Mutating a nanobody against ZapA

A leucine partway along one helix of ZapA, a bacterial cell division protein, gave this binding site a hydrophobic center amid charged and polar neighbors. The ZapA sequence came from Acidobacteriota, and the binder was a nanobody.

Target sequence: MSVKGQLRACQDFLMVGMRSVERSSSLNSEAGRVLRACMDLVEQLVRQSENVKAAEVETTLNVLNKAAAEIQADEASATAVVSALRNAVGRLQALRAEMKGGEVAPR

Starting nanobody: QVQLQESGGGLVQAGGSLRLSCTTSGRISSILAWSWFRQAPGEEREFVGAILRSESKTYYADSVKGRFTISRDNAKNTFYLQMNSLKTEDTAVYYCAAVARPPDDSTEYRWYWGQGTQVTVSS

Predicted structure:
Amino acid sequence: MSVKGQLRACQDFLMVGMRSVERSSSLNSEAGRVLRACMDLVEQLVRQSENVKAAEVETTLNVLNKAAAEIQADEASATAVVSALRNAVGRLQALRAEMKGGEVAPR
Amino acid sequence: QVQLQESGGGLVQAGGSLRLSCTTSGRISSILAWSWFRQAPGEEREFVGAILRSESKTYYADSVKGRFTISRDNAKNTFYLQMNSLKTEDTAVYYCAAVARPPDDSTEYRWYWGQGTQVTVSS
Repeated sequence: MSVKGQLRACQDFLMVGMRSVERSSSLNSEAGRVLRACMDLVEQLVRQSENVKAAEVETTLNVLNKAAAEIQADEASATAVVSALRNAVGRLQALRAEMKGGEVAPR
Repeated sequence: QVQLQESGGGLVQAGGSLRLSCTTSGRISSILAWSWFRQAPGEEREFVGAILRSESKTYYADSVKGRFTISRDNAKNTFYLQMNSLKTEDTAVYYCAAVARPPDDSTEYRWYWGQGTQVTVSS
């Protein structure tokens, strides 16, 4: 899967979480606002596509991973948001591994 | 155009403290996130911590949690890393990064990186 394909898969996972936030009217909750910010980060990577740098992937990966760990489970949509973030982290981890092995993306 | 400048690095004895600053210059319309990274000799760049705009939530690497504190001063467009109880393992070049929108160029967020500041912790 290409760099762009991996980043779009990441974005698709976050959009599933966003749909849950929208259905539960939780856009202004902590989980909803955190998810929106994380989506903005991933969208920036998607726009860079093949020009994405390893440091940008690493930053985005760490932010999403720590956010998933710190969202309170008792909010509406929190489970869906955490799940979306963890799935997106998995895609970013795979991308990071391919960038090291393939040497096709900037470091 | 936006530029990042780190300051506050230097030599300190183990157990000591330092405060790093990262100042954005130029015009920006919003900052989505700030992050601190570090790179020790012979190591890969390591995430230290970050702030997300939307919640003012701070996130830290496990290796620094409880010792380092990230804060910001929005009026000064300045992002701080307070480092306490420093260990020799904290010796590294520290980098700041920001994800922000310039006001006139685009509605899109962009990454900006500083050039780094050296922190050396002696035993």

Every structure and change in binding described here was computed, and none was measured. Residues are numbered sequentially along each chain, without an antibody numbering scheme.

That leucine, target L41, initially met binder L32, L52 and V99, one from each of the loops CDR1, CDR2 and CDR3. The nanobody's framework lay against a second helix, around target T59 and N62. Each variant was compared with the parent sequence, meaning the best design up to that point.

S54Y replaced a CDR2 serine that rested against target R33. The model said it weakened the interface. The tyrosine reached target A37 and hydrogen-bonded to D40 instead, so a new hydrogen bond apparently did not repay the cost of accommodating the ring.

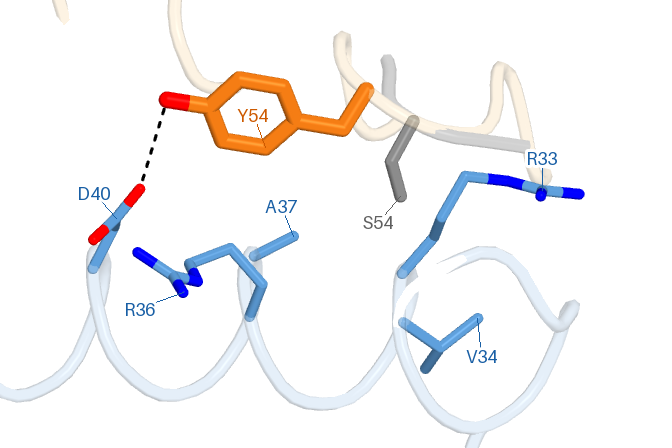
S54Y is shown near target R33, A37 and D40, with the old side chain gray, the new one orange and target residues blue. The close-ups each come from a single predicted structure, whose polar contacts are dashed; the text goes by what most predictions agree on, which may be fewer bonds.

L32W enlarged the CDR1 leucine lying against target A37, D40 and L41, while R110Q changed a CDR3 arginine that grazed target Q44. When both were introduced, predicted binding declined sharply. The nanobody could no longer be placed reliably, and either mutation might have been responsible.

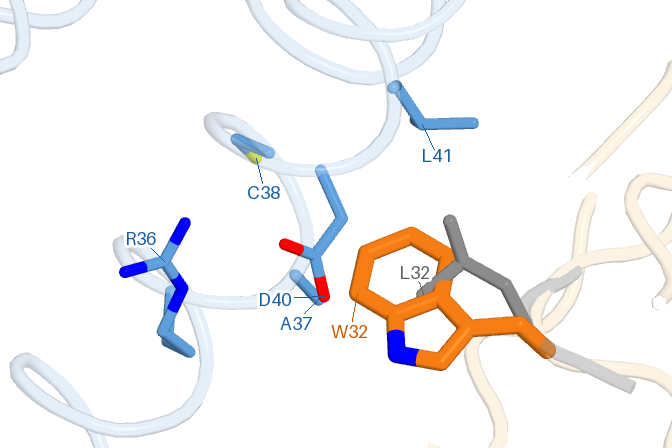
L32W is overlaid on the parent's pose beside target A37, D40 and L41.

R110L changed only that arginine at the edge of target Q44. The computed outcome was a large loss, with no dependable binding geometry. So faint an original contact did not explain this, although a hydrophobic side chain may have suited the polar surroundings poorly.

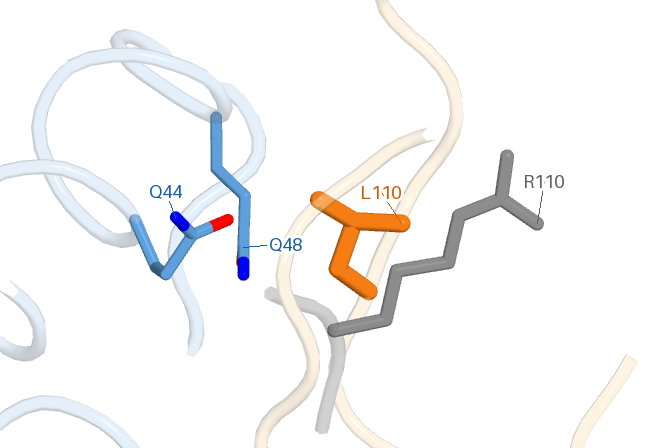
R110L is shown with target Q44 and Q48.

L32V and V99L shortened one binder side chain touching target L41 and lengthened another. Relative to the parent sequence, they greatly reduced predicted binding and left the pose uncertain. Since the overall composition was unchanged, the shape at each position probably mattered.

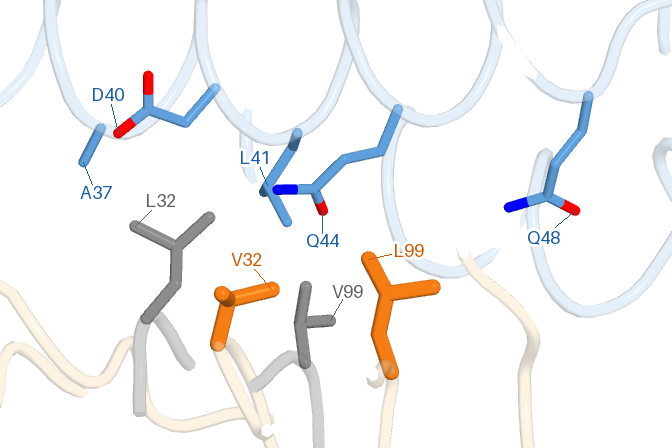
L32V and V99L appear near target A37, D40, L41 and Q44.

In CDR2, K57E reversed the charge of a lysine salt-bridged to target E30, and Y59V shrank a tyrosine lying across target K66, A67 and E70. The modelled effect was strongly unfavorable, and no clear pose emerged. Repulsion from E30 and loss of the ring's broad packing were both plausible causes.

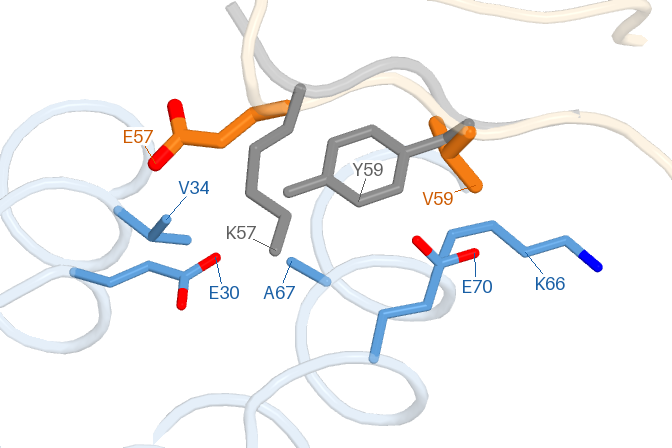
K57E and Y59V are overlaid on the parent's pose near target E30, K66, A67 and E70.

L32Y and L52I altered two leucines that shared target A37 and L41, with binder L52 also reaching target V63. With this pair, the nanobody was expected to grip far worse. Its position became uncertain, perhaps because the added ring or the shifted branch point disturbed close packing.

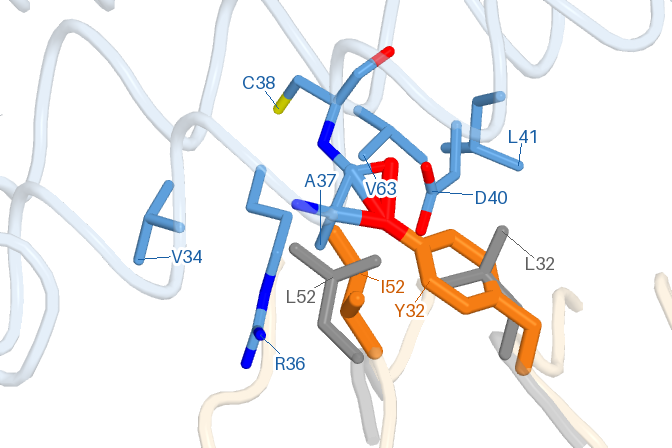
L32Y and L52I are shown beside target A37, L41 and V63.

L32Y alone replaced the leucine on target A37, D40 and L41. The model said it weakened the interface severely, again without a trustworthy pose. The tyrosine was thus sufficient for a large loss, suggesting little room for an aromatic ring here, while the effect of L52I remained unknown.

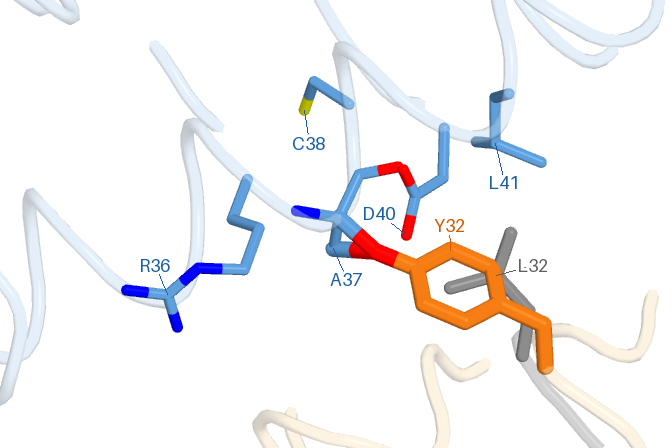
L32Y appears with target A37, D40 and L41.

E55Y replaced a CDR2 glutamate that touched target V34 and formed a salt bridge with R33, while W111S removed a CDR3 tryptophan from target E56 and T59. When they entered the parent sequence, predicted binding fell steeply. With no reliable complex to inspect, the loss could not be assigned to either position.

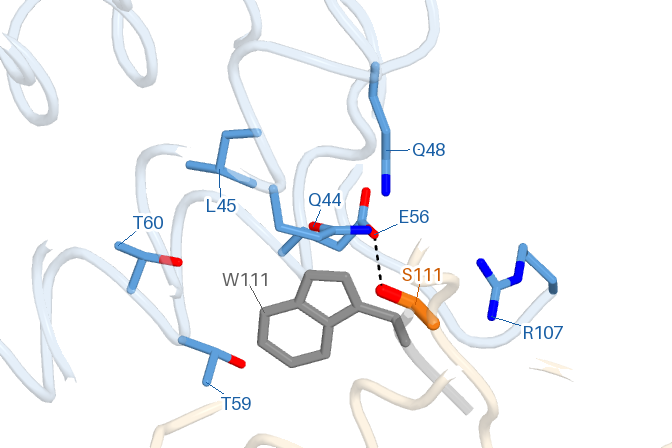
W111S is shown near target Q44, E56, T59 and T60.

W34V reduced a CDR1 tryptophan that had no consistent contact with ZapA. The computed outcome was an improvement. The valine made no lasting contact either, but binder K57 gained a salt bridge to target E70, while binder F37 and L52 lost contact with target E58 and A37, respectively. The benefit was probably indirect, through the way neighboring residues settled. W34V was carried forward.

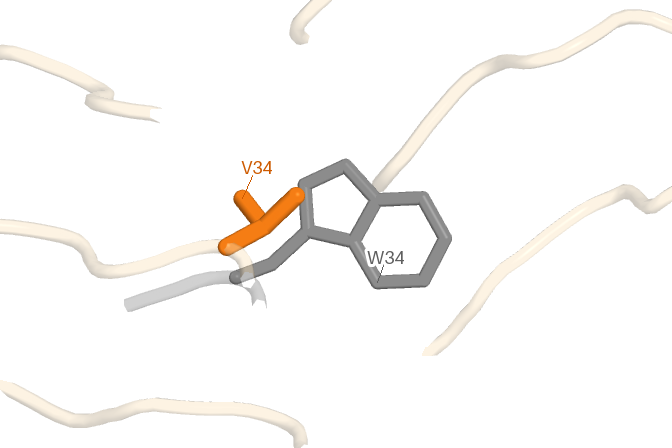
W34V is shown with no target residue close enough to draw.

L32K put a charge in place of the leucine on target A37, D40 and L41, and E55Q neutralized the partner of target R33. Relative to the new parent sequence, they greatly reduced predicted binding. The lysine only skimmed target D40 and Q44, and the glutamine touched R33 without a salt bridge. CDR3 also lost contacts with target D40, L41 and R47. A nearby acid was seemingly not enough to make lysine a substitute for leucine, though E55Q may have contributed.

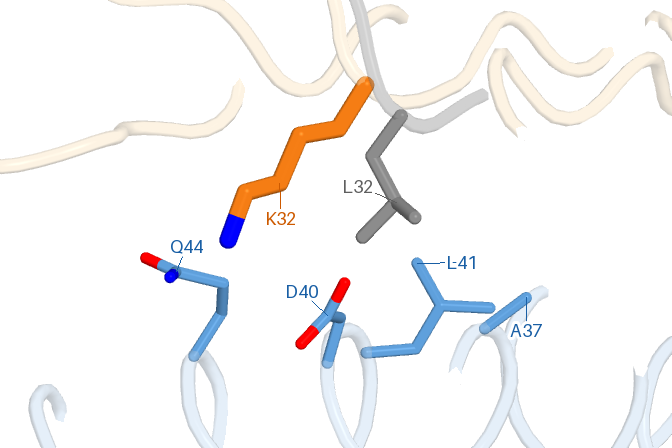
L32K appears beside target A37, D40, L41 and Q44.

E55S shortened the glutamate paired with target R33, and W111Y replaced a tryptophan that now hydrogen-bonded to target Q44 as well as touching E56 and T59. The modelled effect was unfavorable. The serine made no regular contact, while the tyrosine kept E56 and T59 and hydrogen-bonded to target T60. Binder K65 replaced K57 as the partner of target E70, and binder Y109 left target D40. Thinner contact along the helix bearing R33 and Q44 may have explained the decline.

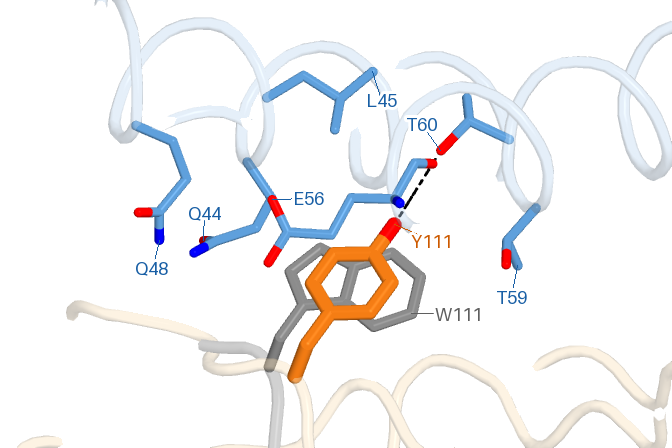
W111Y is shown with target Q44, E56, T59 and T60.

A50V enlarged a CDR2 alanine just within reach of target V63, and Y109I replaced a CDR3 tyrosine then resting on target D40. With these, the nanobody was expected to grip much worse. The valine pressed against V63 and the isoleucine against target Q44, but binder L32 lost target A37 and L41. The new contacts may have come at the expense of more valuable central packing.

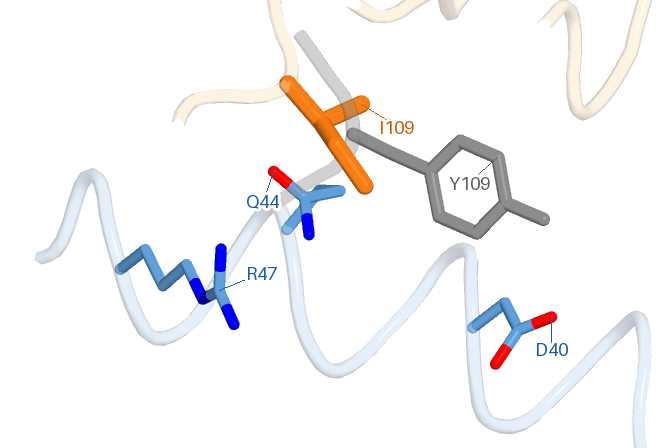
Y109I appears near target D40, Q44 and R47.

L32N put a polar side chain against target A37, D40 and L41, while A50L added bulk beside target V63. The model said the pair weakened the interface greatly, and it gave no settled arrangement. Lost hydrophobic contact at position 32 or crowding at position 50 would each have fitted the earlier results.

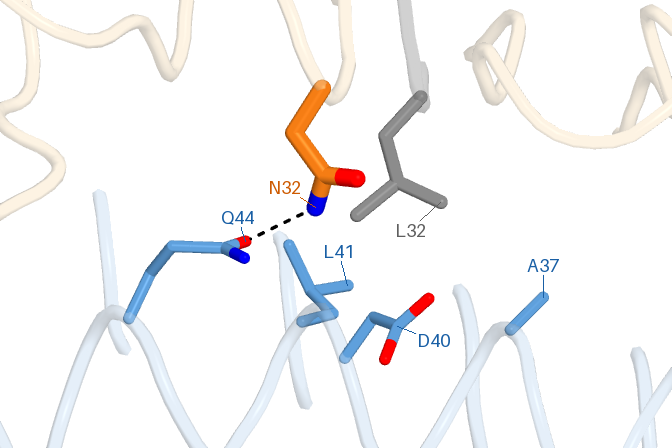
L32N is shown beside target A37, D40, L41 and Q44.

L52R replaced the leucine on target V63, and K57D replaced the lysine bridging target E30 and E70. When both were introduced, predicted binding dropped sharply and the pose was unresolved. Likely liabilities were a charge on a hydrophobic patch and an acid facing two other acids.

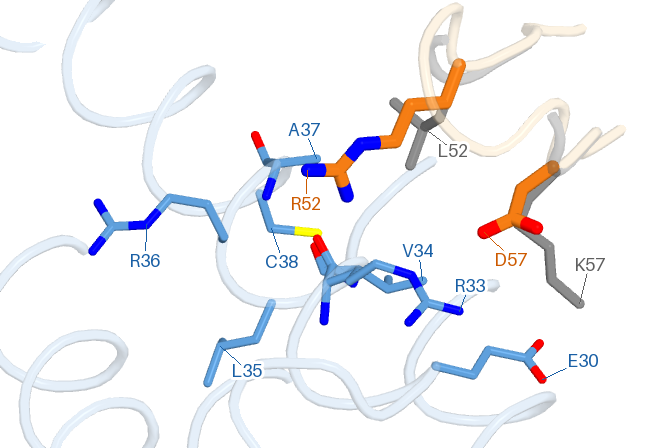
L52R and K57D are overlaid on the parent's pose near target E30, R33, V34 and A37.

E55V removed the charge paired with target R33, and A100R lengthened a CDR3 alanine that had no persistent target contact. The computed outcome was an improvement. The valine still lay against R33, and the arginine only brushed target Q44. Binder L32 moved from target A37 toward Q44, binder A33 took over from V99 on target L41, and binder F37 regained target E58, although binder K57 lost its bridge to E70. The R33 salt bridge thus appeared dispensable in this setting, but neither mutation could be credited alone. Both joined the parent sequence.

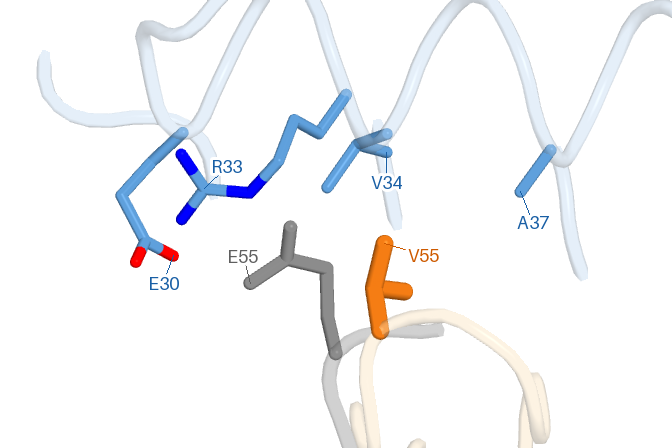
E55V appears with target E30, R33, V34 and A37.

R110S and W111S trimmed adjacent CDR3 residues. The arginine had hydrogen-bonded to target Q44 and touched Q48 and the like-charged R47, while the tryptophan had covered target L45, E56 and T59. Relative to the parent sequence, the pair improved predicted binding and was kept. The nanobody shifted, with S110 hydrogen-bonding to target Q48 and touching K53, and S111 forming a backbone hydrogen bond with target E56. Binder K57 regained target E70, and binder V55 reached target A37. Relief of charge repulsion and a reseated loop may have helped. Unlike the earlier leucine, serine kept position 110 polar, and the earlier loss with W111S may have reflected its partner E55Y or its different parent.

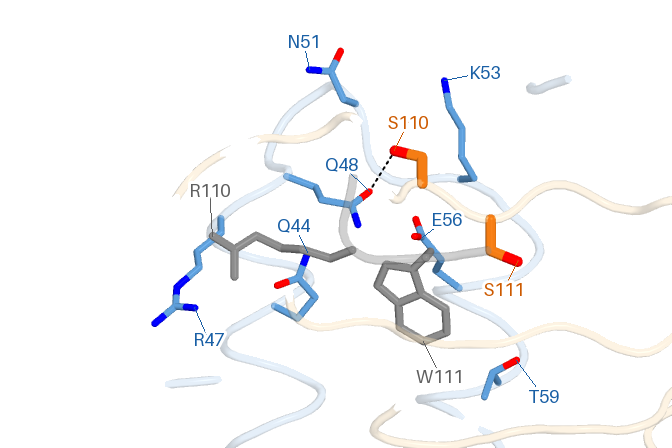
R110S and W111S are shown near target Q44, R47, Q48, K53 and E56.

The best design overall carried W34V, E55V, A100R, R110S and W111S. It was predicted to bind far better than the starting nanobody, with a confidently modelled interface.

Final nanobody: QVQLQESGGGLVQAGGSLRLSCTTSGRISSILAVSWFRQAPGEEREFVGAILRSVSKTYYADSVKGRFTISRDNAKNTFYLQMNSLKTEDTAVYYCAAVRRPPDDSTEYSSYWGQGTQVTVSS

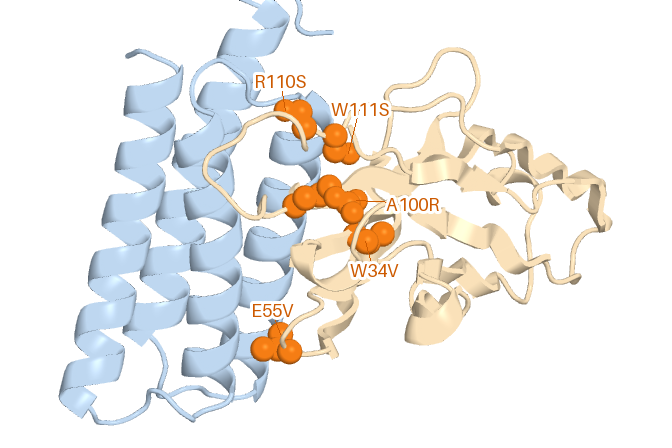
The whole final complex is shown with ZapA pale blue, the nanobody pale orange and side chains that differ from the start as orange spheres.

Taken together, the predictions favored a closely fitted aliphatic center over target L41, supplied by binder L32, A33, L52 and V99. Leucine was the safest choice at position 32, where every variant with an aromatic, shorter, polar or charged replacement fared far worse, although only tyrosine was tested alone. Variants that enlarged binder A50 or replaced L52 or V99 also fared poorly, always alongside another mutation.

Around that center, the favored design matched charges, pairing binder K57 with target E30 and E70, binder D62 with target K66, and binder R101 with target D40. Binder aromatics F37, F47, Y59 and W113 covered the second helix. The predictions preferred valine to tryptophan at binder position 34 and, as pairs, V55 with R100 and small polar residues at 110 and 111. They argued against acids at position 57, tyrosine at position 54, and added bulk or charge at the hydrophobic center.